The target is a LytTR family transcriptional regulator from Spirosoma.

Target sequence: MVFCLKHEPDLSNQLLNWPPLRVYSAISGHQWLTTADLVYLAGEHNYSWLHWADGSRILIPYTLKRMQTQLPPTSFIRLHRSFVVNRKFVERVETHPTANHQLYLCTGTSLPISRKRWSIVRGQLKLVKVGIGTDR

Starting nanobody, numbered sequentially along the chain: QVQLQESGGGLVQPGGSLRLSCTASESIDSLDLMGWYRQISGKERELVARINIKDGKIDYSDSVKGRFTITRDNTKNTVYLQMNSLKRGDTAVYYCNAIQFLGIGSLEIWGQGTQVTVSS

Backbone model:
């Protein structure tokens, strides 16, 4: 089955007003990145990969749980023990009868939703089922 | 900039052992993390083992726990991956990786990779 957001998120002002993250790389030096451009986070033991819309990523020594507490809670949704997504970039979700569901981003990436979190994630994203055979 | 060189890959039978080496071009004391990722054909690169250079804490992926051991030799600027009880599913290109934390950002450093093939 395919699910889409019921209506567009109205959280743009919250994301723009949230304190920017100060990020450093040896290539680009210090820069300030808003959470509006942060697409998803991937946990890796006690570390987190932060992925931005420009395709860049950064590993930081914070757990995914800790990072989630520093982000707008209505915009950043926990999908899986290893993934948090910015709802701004969510395009659709496709359900599977026996495996993790797949959340598709408008950036072309897909992320798993754990089956036990599906009910919570569906509610948090306010997803609605798309009609079978019409696909609109 | 630090460069990483892997060695020790090769062909091995199931149940066999290999030892990978990764040597840094500069002292590893300047790095925060060193370790190994692997890319199984058709899959994304995944963490295998990682050691925090500063405090010695080690992470292993669940798929290799109990079979693989990461160690280091600071005098040689080298980390090792001892791979025991190898399985066909361990066949991959193994990449050495280092991370240097820079405030809240990080620098990723990658080796060129070494092939490990487990087949009879």

Every structure and effect described here is a computed prediction rather than a measurement.

## Trial 1: S106W

Which way does S106W shift predicted affinity for the target? Sharply downward. In the starting design, the binder's S106 in CDR3 hydrogen bonds to the backbone of target L59. With tryptophan, no reliable binding pose emerges. A large ring probably cannot fit where a small hydroxyl approaches a target strand. The starting design remains the parent, meaning the best design so far.

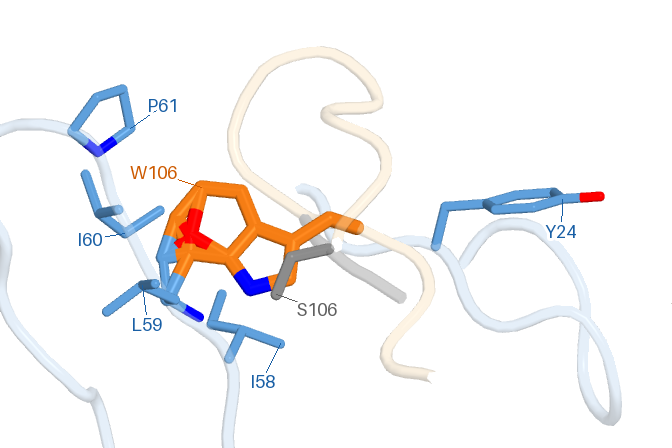
S106W near target I58, L59 and I60, with the old side chain gray, the new one orange and target residues blue. These views use one predicted model apiece and draw its polar contacts as dashes; only those that persist from model to model count as bonds in the text.

## Trial 2: E108Q

Suppose we swap in E108Q: is that an upgrade? No, the prediction is more of a wash. E108 in CDR3 lies against target W49 and forms a salt bridge with target R57. Glutamine keeps the W49 contact and hydrogen bonds to R57's backbone instead, while the binder's Y37 also reaches W49. These contacts may make up for the lost charge pair. The parent keeps E108.

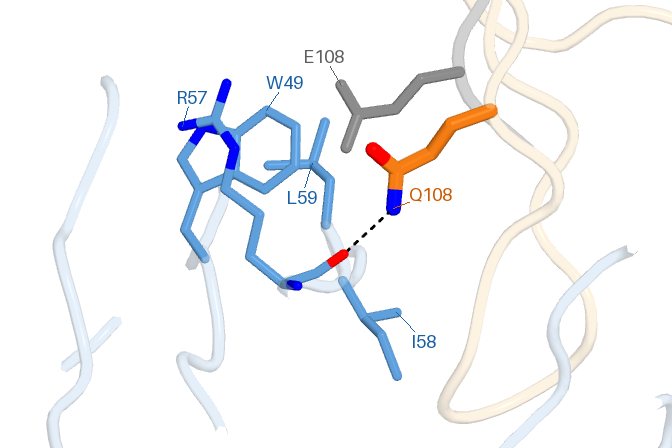
E108Q with target W49 and R57.

## Trial 3: N52I

After N52I, does binding go down? Yes, it is predicted to. N52 in CDR2 only grazes target Y47, whereas isoleucine packs against the ring. That added contact does not explain the decline, and the replacement is dropped.

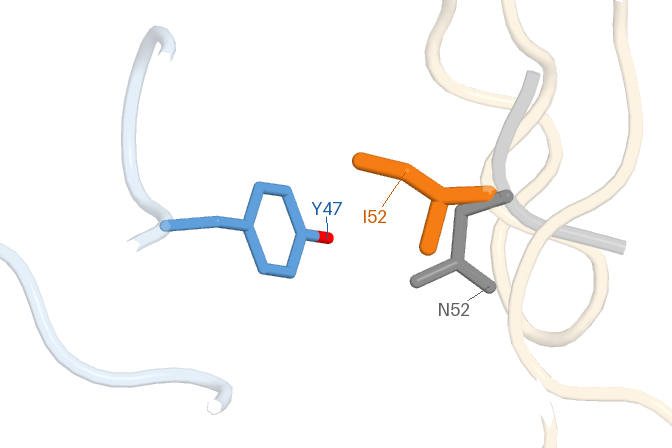
N52I beside target Y47.

## Trial 4: I104A

Is the effect of I104A on affinity positive, negative or null? Roughly null, as modelled. I104 in CDR3 rests on target L21 and R22. With alanine, those contacts give way to hydrogen bonds from the binder's backbone at 103 and 104 to target Q31, and binder F101 leaves target P61. The loop seems able to trade one set of contacts for another. The parent is unchanged.

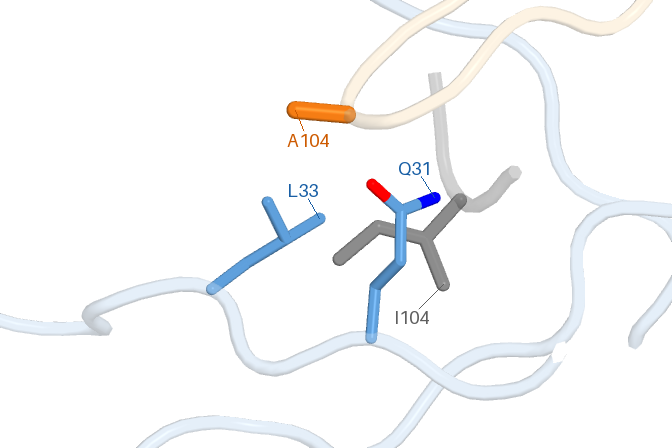
I104A near target Q31 and L33, with the old binder laid onto the new pose.

## Trial 5: L33W

Would L33W make this binder better or worse? Much worse, by prediction. The binder's L33 in CDR1 packs against target Y47, and the tryptophan variant finds no dependable pose. Its broad double ring may be the wrong shape for this spot. Leucine stays.

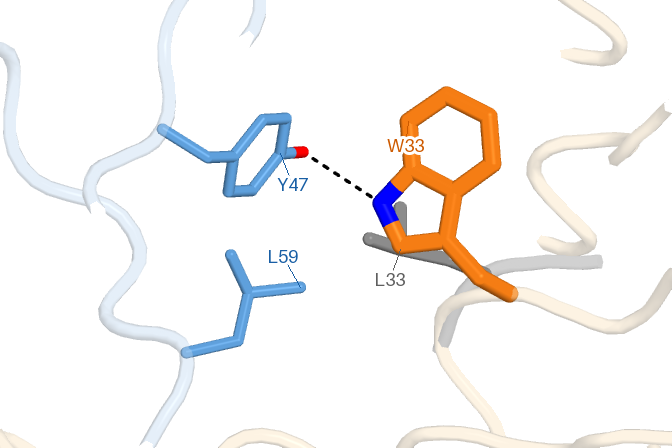
Binder L33W with target Y47 and L59.

## Trial 6: L33M/G105N

In which direction does L33M/G105N move affinity? It likely drops steeply. In the parent, binder L33 contacts target Y47, while G105 in CDR3 brushes target V23, Y24 and I58. The variant cannot be placed with confidence. Methionine adds flexibility and asparagine puts a polar group near largely hydrophobic residues, but their effects cannot be separated. Neither is kept.

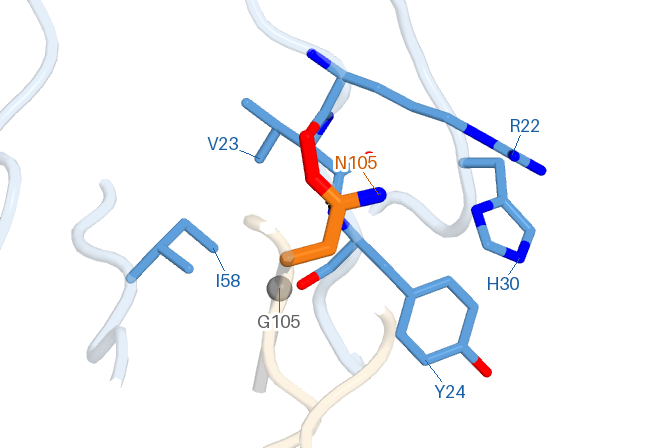
G105N near target V23, Y24 and I58.

## Trial 7: F101S

Would swapping in F101S be an upgrade? No, it is a predicted downgrade. F101 in CDR3 sits against target Y47, I60 and P61, and with serine the pose becomes uncertain. A small polar side chain presumably leaves this hydrophobic patch uncovered. The parent retains F101.

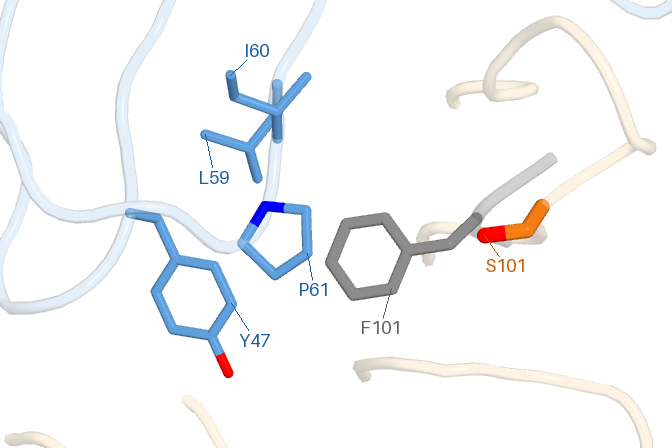
F101S near target Y47, I60 and P61, with the variant laid onto the parent's pose.

## Trial 8: E108K

Does binding fall after E108K? Yes, the computed drop is large. Lysine replaces the glutamate that touches target W49 and pairs with target R57, and no convincing pose remains. Since neutral glutamine is tolerated, repulsion from R57 is a likelier cause than loss of the salt bridge alone. The replacement is discarded.

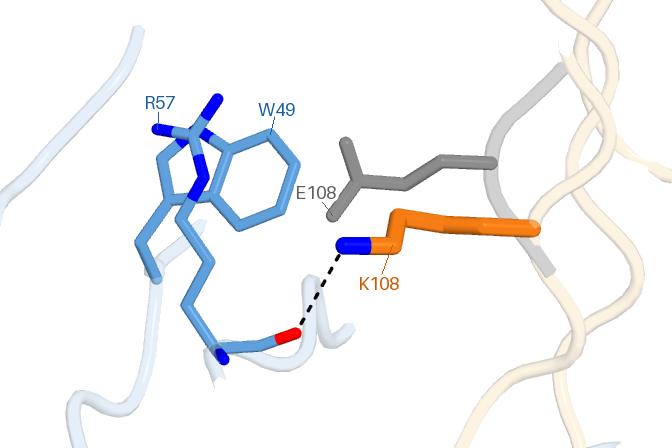
E108K with target W49 and R57.

## Trial 9: R50S/N52I

Is the effect of R50S/N52I positive, negative or null? It is predicted to be strongly negative. R50 in CDR2 forms a salt bridge with target E44, hydrogen bonds to its backbone and packs against both E44 and Y47, which N52 only skims. The variant has no trustworthy pose. N52I alone costs less, which suggests that removing arginine adds to the damage: serine has neither its charge nor its reach. The parent stands.

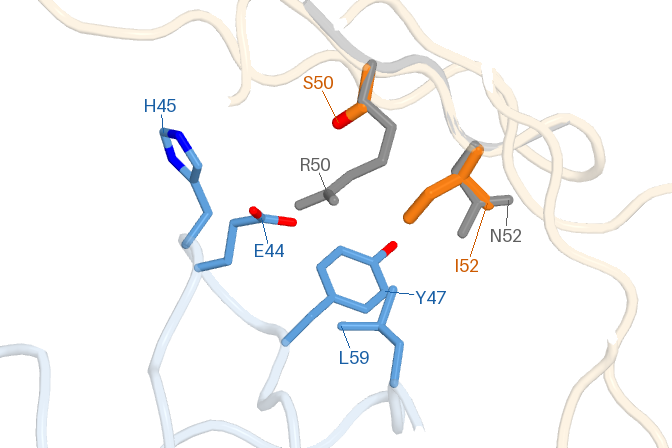
R50S/N52I near target E44, H45 and Y47, with the variant laid onto the parent's pose.

## Trial 10: I104Y/G105T

Would I104Y/G105T make binding worse or better? Better, according to the prediction. Where I104 lies on target L21 and R22, tyrosine packs against target Q31. T105 makes only slight contact with target I58, one of the residues that glycine brushes. The ring may offer a useful flat surface and threonine may stiffen the loop, but neither can be credited alone. This variant becomes the parent.

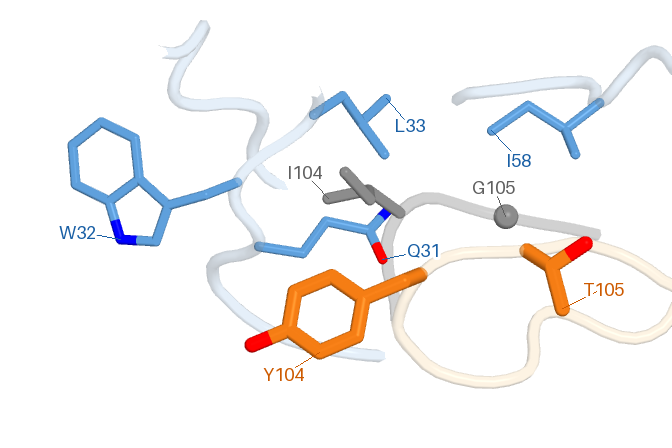
I104Y/G105T near target Q31, W32, L33 and I58, with the old binder laid onto the new pose.

## Trial 11: L102R

Which way does L102R push affinity? Downward, in the model. L102 in CDR3 has no consistent target contact in this parent, and arginine barely reaches target I27. Elsewhere, binder Y104 gains contact with target L33 while binder F101 loses target P61. These changes give no clear reason for the decline. L102 stays.

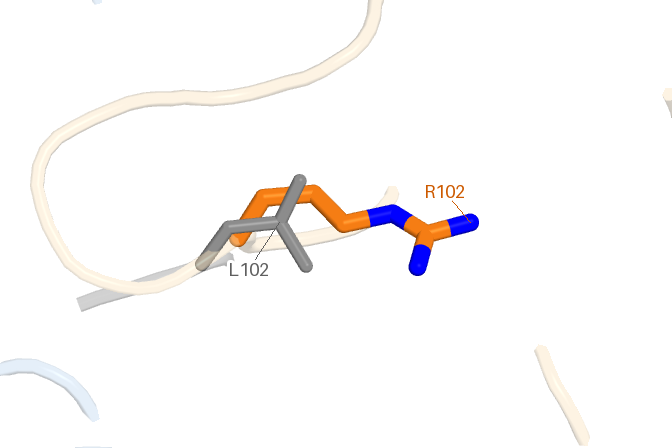
L102R, with no target residue close enough to be drawn.

## Trial 12: L33Y

Suppose L33Y is swapped in: is that an upgrade? Yes, a predicted upgrade. The binder's leucine contacts only target Y47, whereas tyrosine spans Y47, L59 and P61. The pose shifts. Binder D32 now hydrogen bonds to the backbone of target A26, binder R50 reaches target L59, and binder K54 meets target Y24, while F101 leaves P61.

A single aromatic ring seems to suit this patch of rings and aliphatic side chains. Bulk alone is an unlikely explanation given tryptophan's poor showing, although that trial used a different parent. L33Y is carried forward.

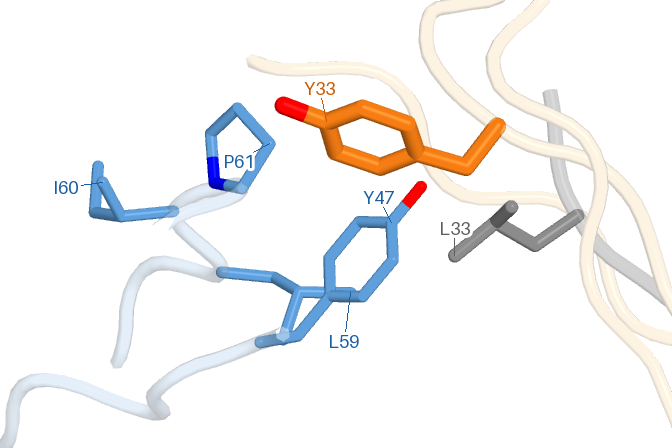
Binder L33Y with target Y47, L59, I60 and P61.

## Trial 13: F101W

After F101W, does binding go down? Yes, a steep fall is predicted. In the shifted pose, F101 nestles among target V23, S25, Q31, L33 and I58, and its backbone hydrogen bonds to S25. Tryptophan keeps V23, S25 and I58 and adds Y24 and I60, but loses Q31, L33 and that hydrogen bond. Binder T105 also loses a hydrogen bond to the backbone of target R57. The larger ring may be displacing the loop, and it is not kept.

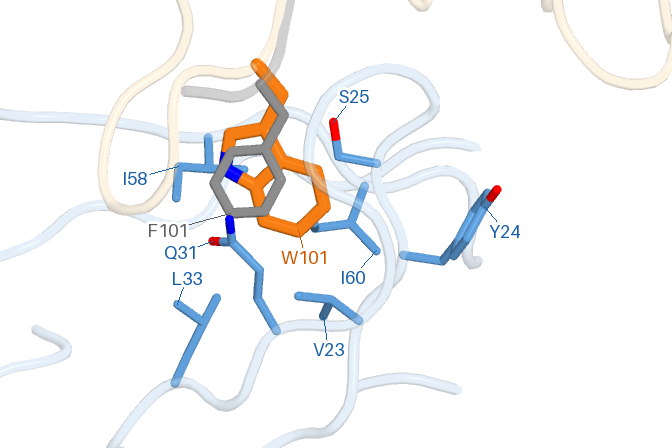
F101W among target V23, Y24, S25, Q31, L33, I58 and I60.

## Trial 14: F101T/E108V

Is the effect of F101T/E108V positive, negative or null? The modelled effect is strongly negative, with no credible pose. Threonine offers little to fill F101's site around target V23, S25 and I58. Valine can neither pair with target R57 as E108 does nor offer glutamine's side-chain hydrogen bond. Either loss or both could be responsible. The parent is unchanged.

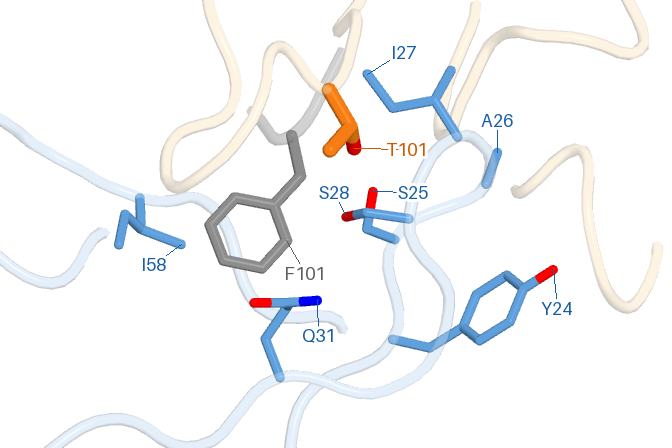
F101T near target Y24, S25, Q31 and I58, with the variant laid onto the parent's pose.

## Trial 15: F101L

Would F101L make the binder worse or better? It is predicted to be better. Leucine keeps only the packing against target S25 and I58, and binder I99 loses contact with target W49 and L59. However, binder Y33 gains a hydrogen bond to the backbone of target L59, the backbone of binder G103 bonds to target Q31, and binder Y104 packs against target L33. A smaller but still hydrophobic side chain may let these neighbors settle into place. The replacement is kept.

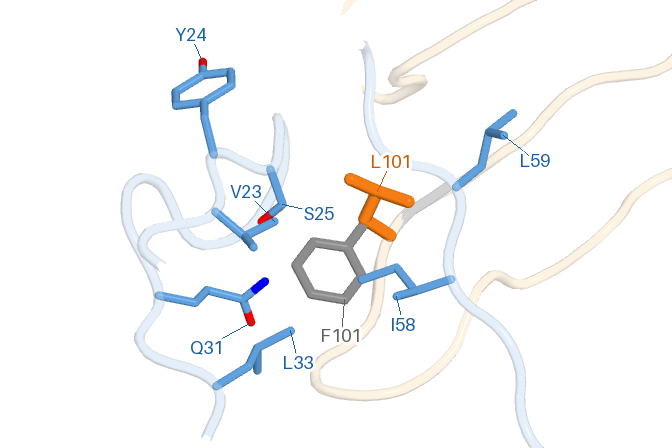
F101L among target V23, S25, Q31, I58 and L59.

## What the predictions favor

The best design overall carries L33Y/F101L/I104Y/G105T. It has a confidently modelled interface and is predicted to bind far better than the start.

Final sequence: QVQLQESGGGLVQPGGSLRLSCTASESIDSLDYMGWYRQISGKERELVARINIKDGKIDYSDSVKGRFTITRDNTKNTVYLQMNSLKRGDTAVYYCNAIQLLGYTSLEIWGQGTQVTVSS

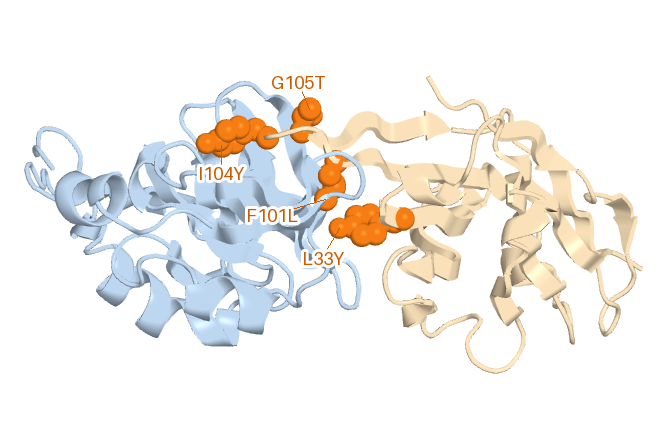
The final complex, with the target pale blue, the binder pale orange and the changed side chains as orange spheres.

The predictions favor tyrosine at binder position 33, covering target Y47, L59 and P61 and hydrogen bonding to L59's backbone. Position 101 does best with a medium-sized hydrophobic side chain against target S25 and I58. Tyrosine at 104, introduced together with T105, ends up against target L33 and W52 and hydrogen bonds to target T34 and S56.

Polar contacts complete the interface. The small S106 bonds to the target's backbone at R57 and L59. Position 108 takes glutamate, or in the starting design glutamine, beside target W49 and R57. Binder R50 supplies a positive charge for target E44. Binder Y37 also bonds to E44, binder D32 to target A26 and binder D59 to target N46, though these three positions are never varied.

The predictions argue against tryptophan at binder positions 33, 101 and 106, a small polar residue at 101, lysine at 108, isoleucine at 52, arginine at 102 and, probably, shortening R50. Side chains that fit and preserve their neighbors' hydrogen bonds appear to serve this target better than added bulk.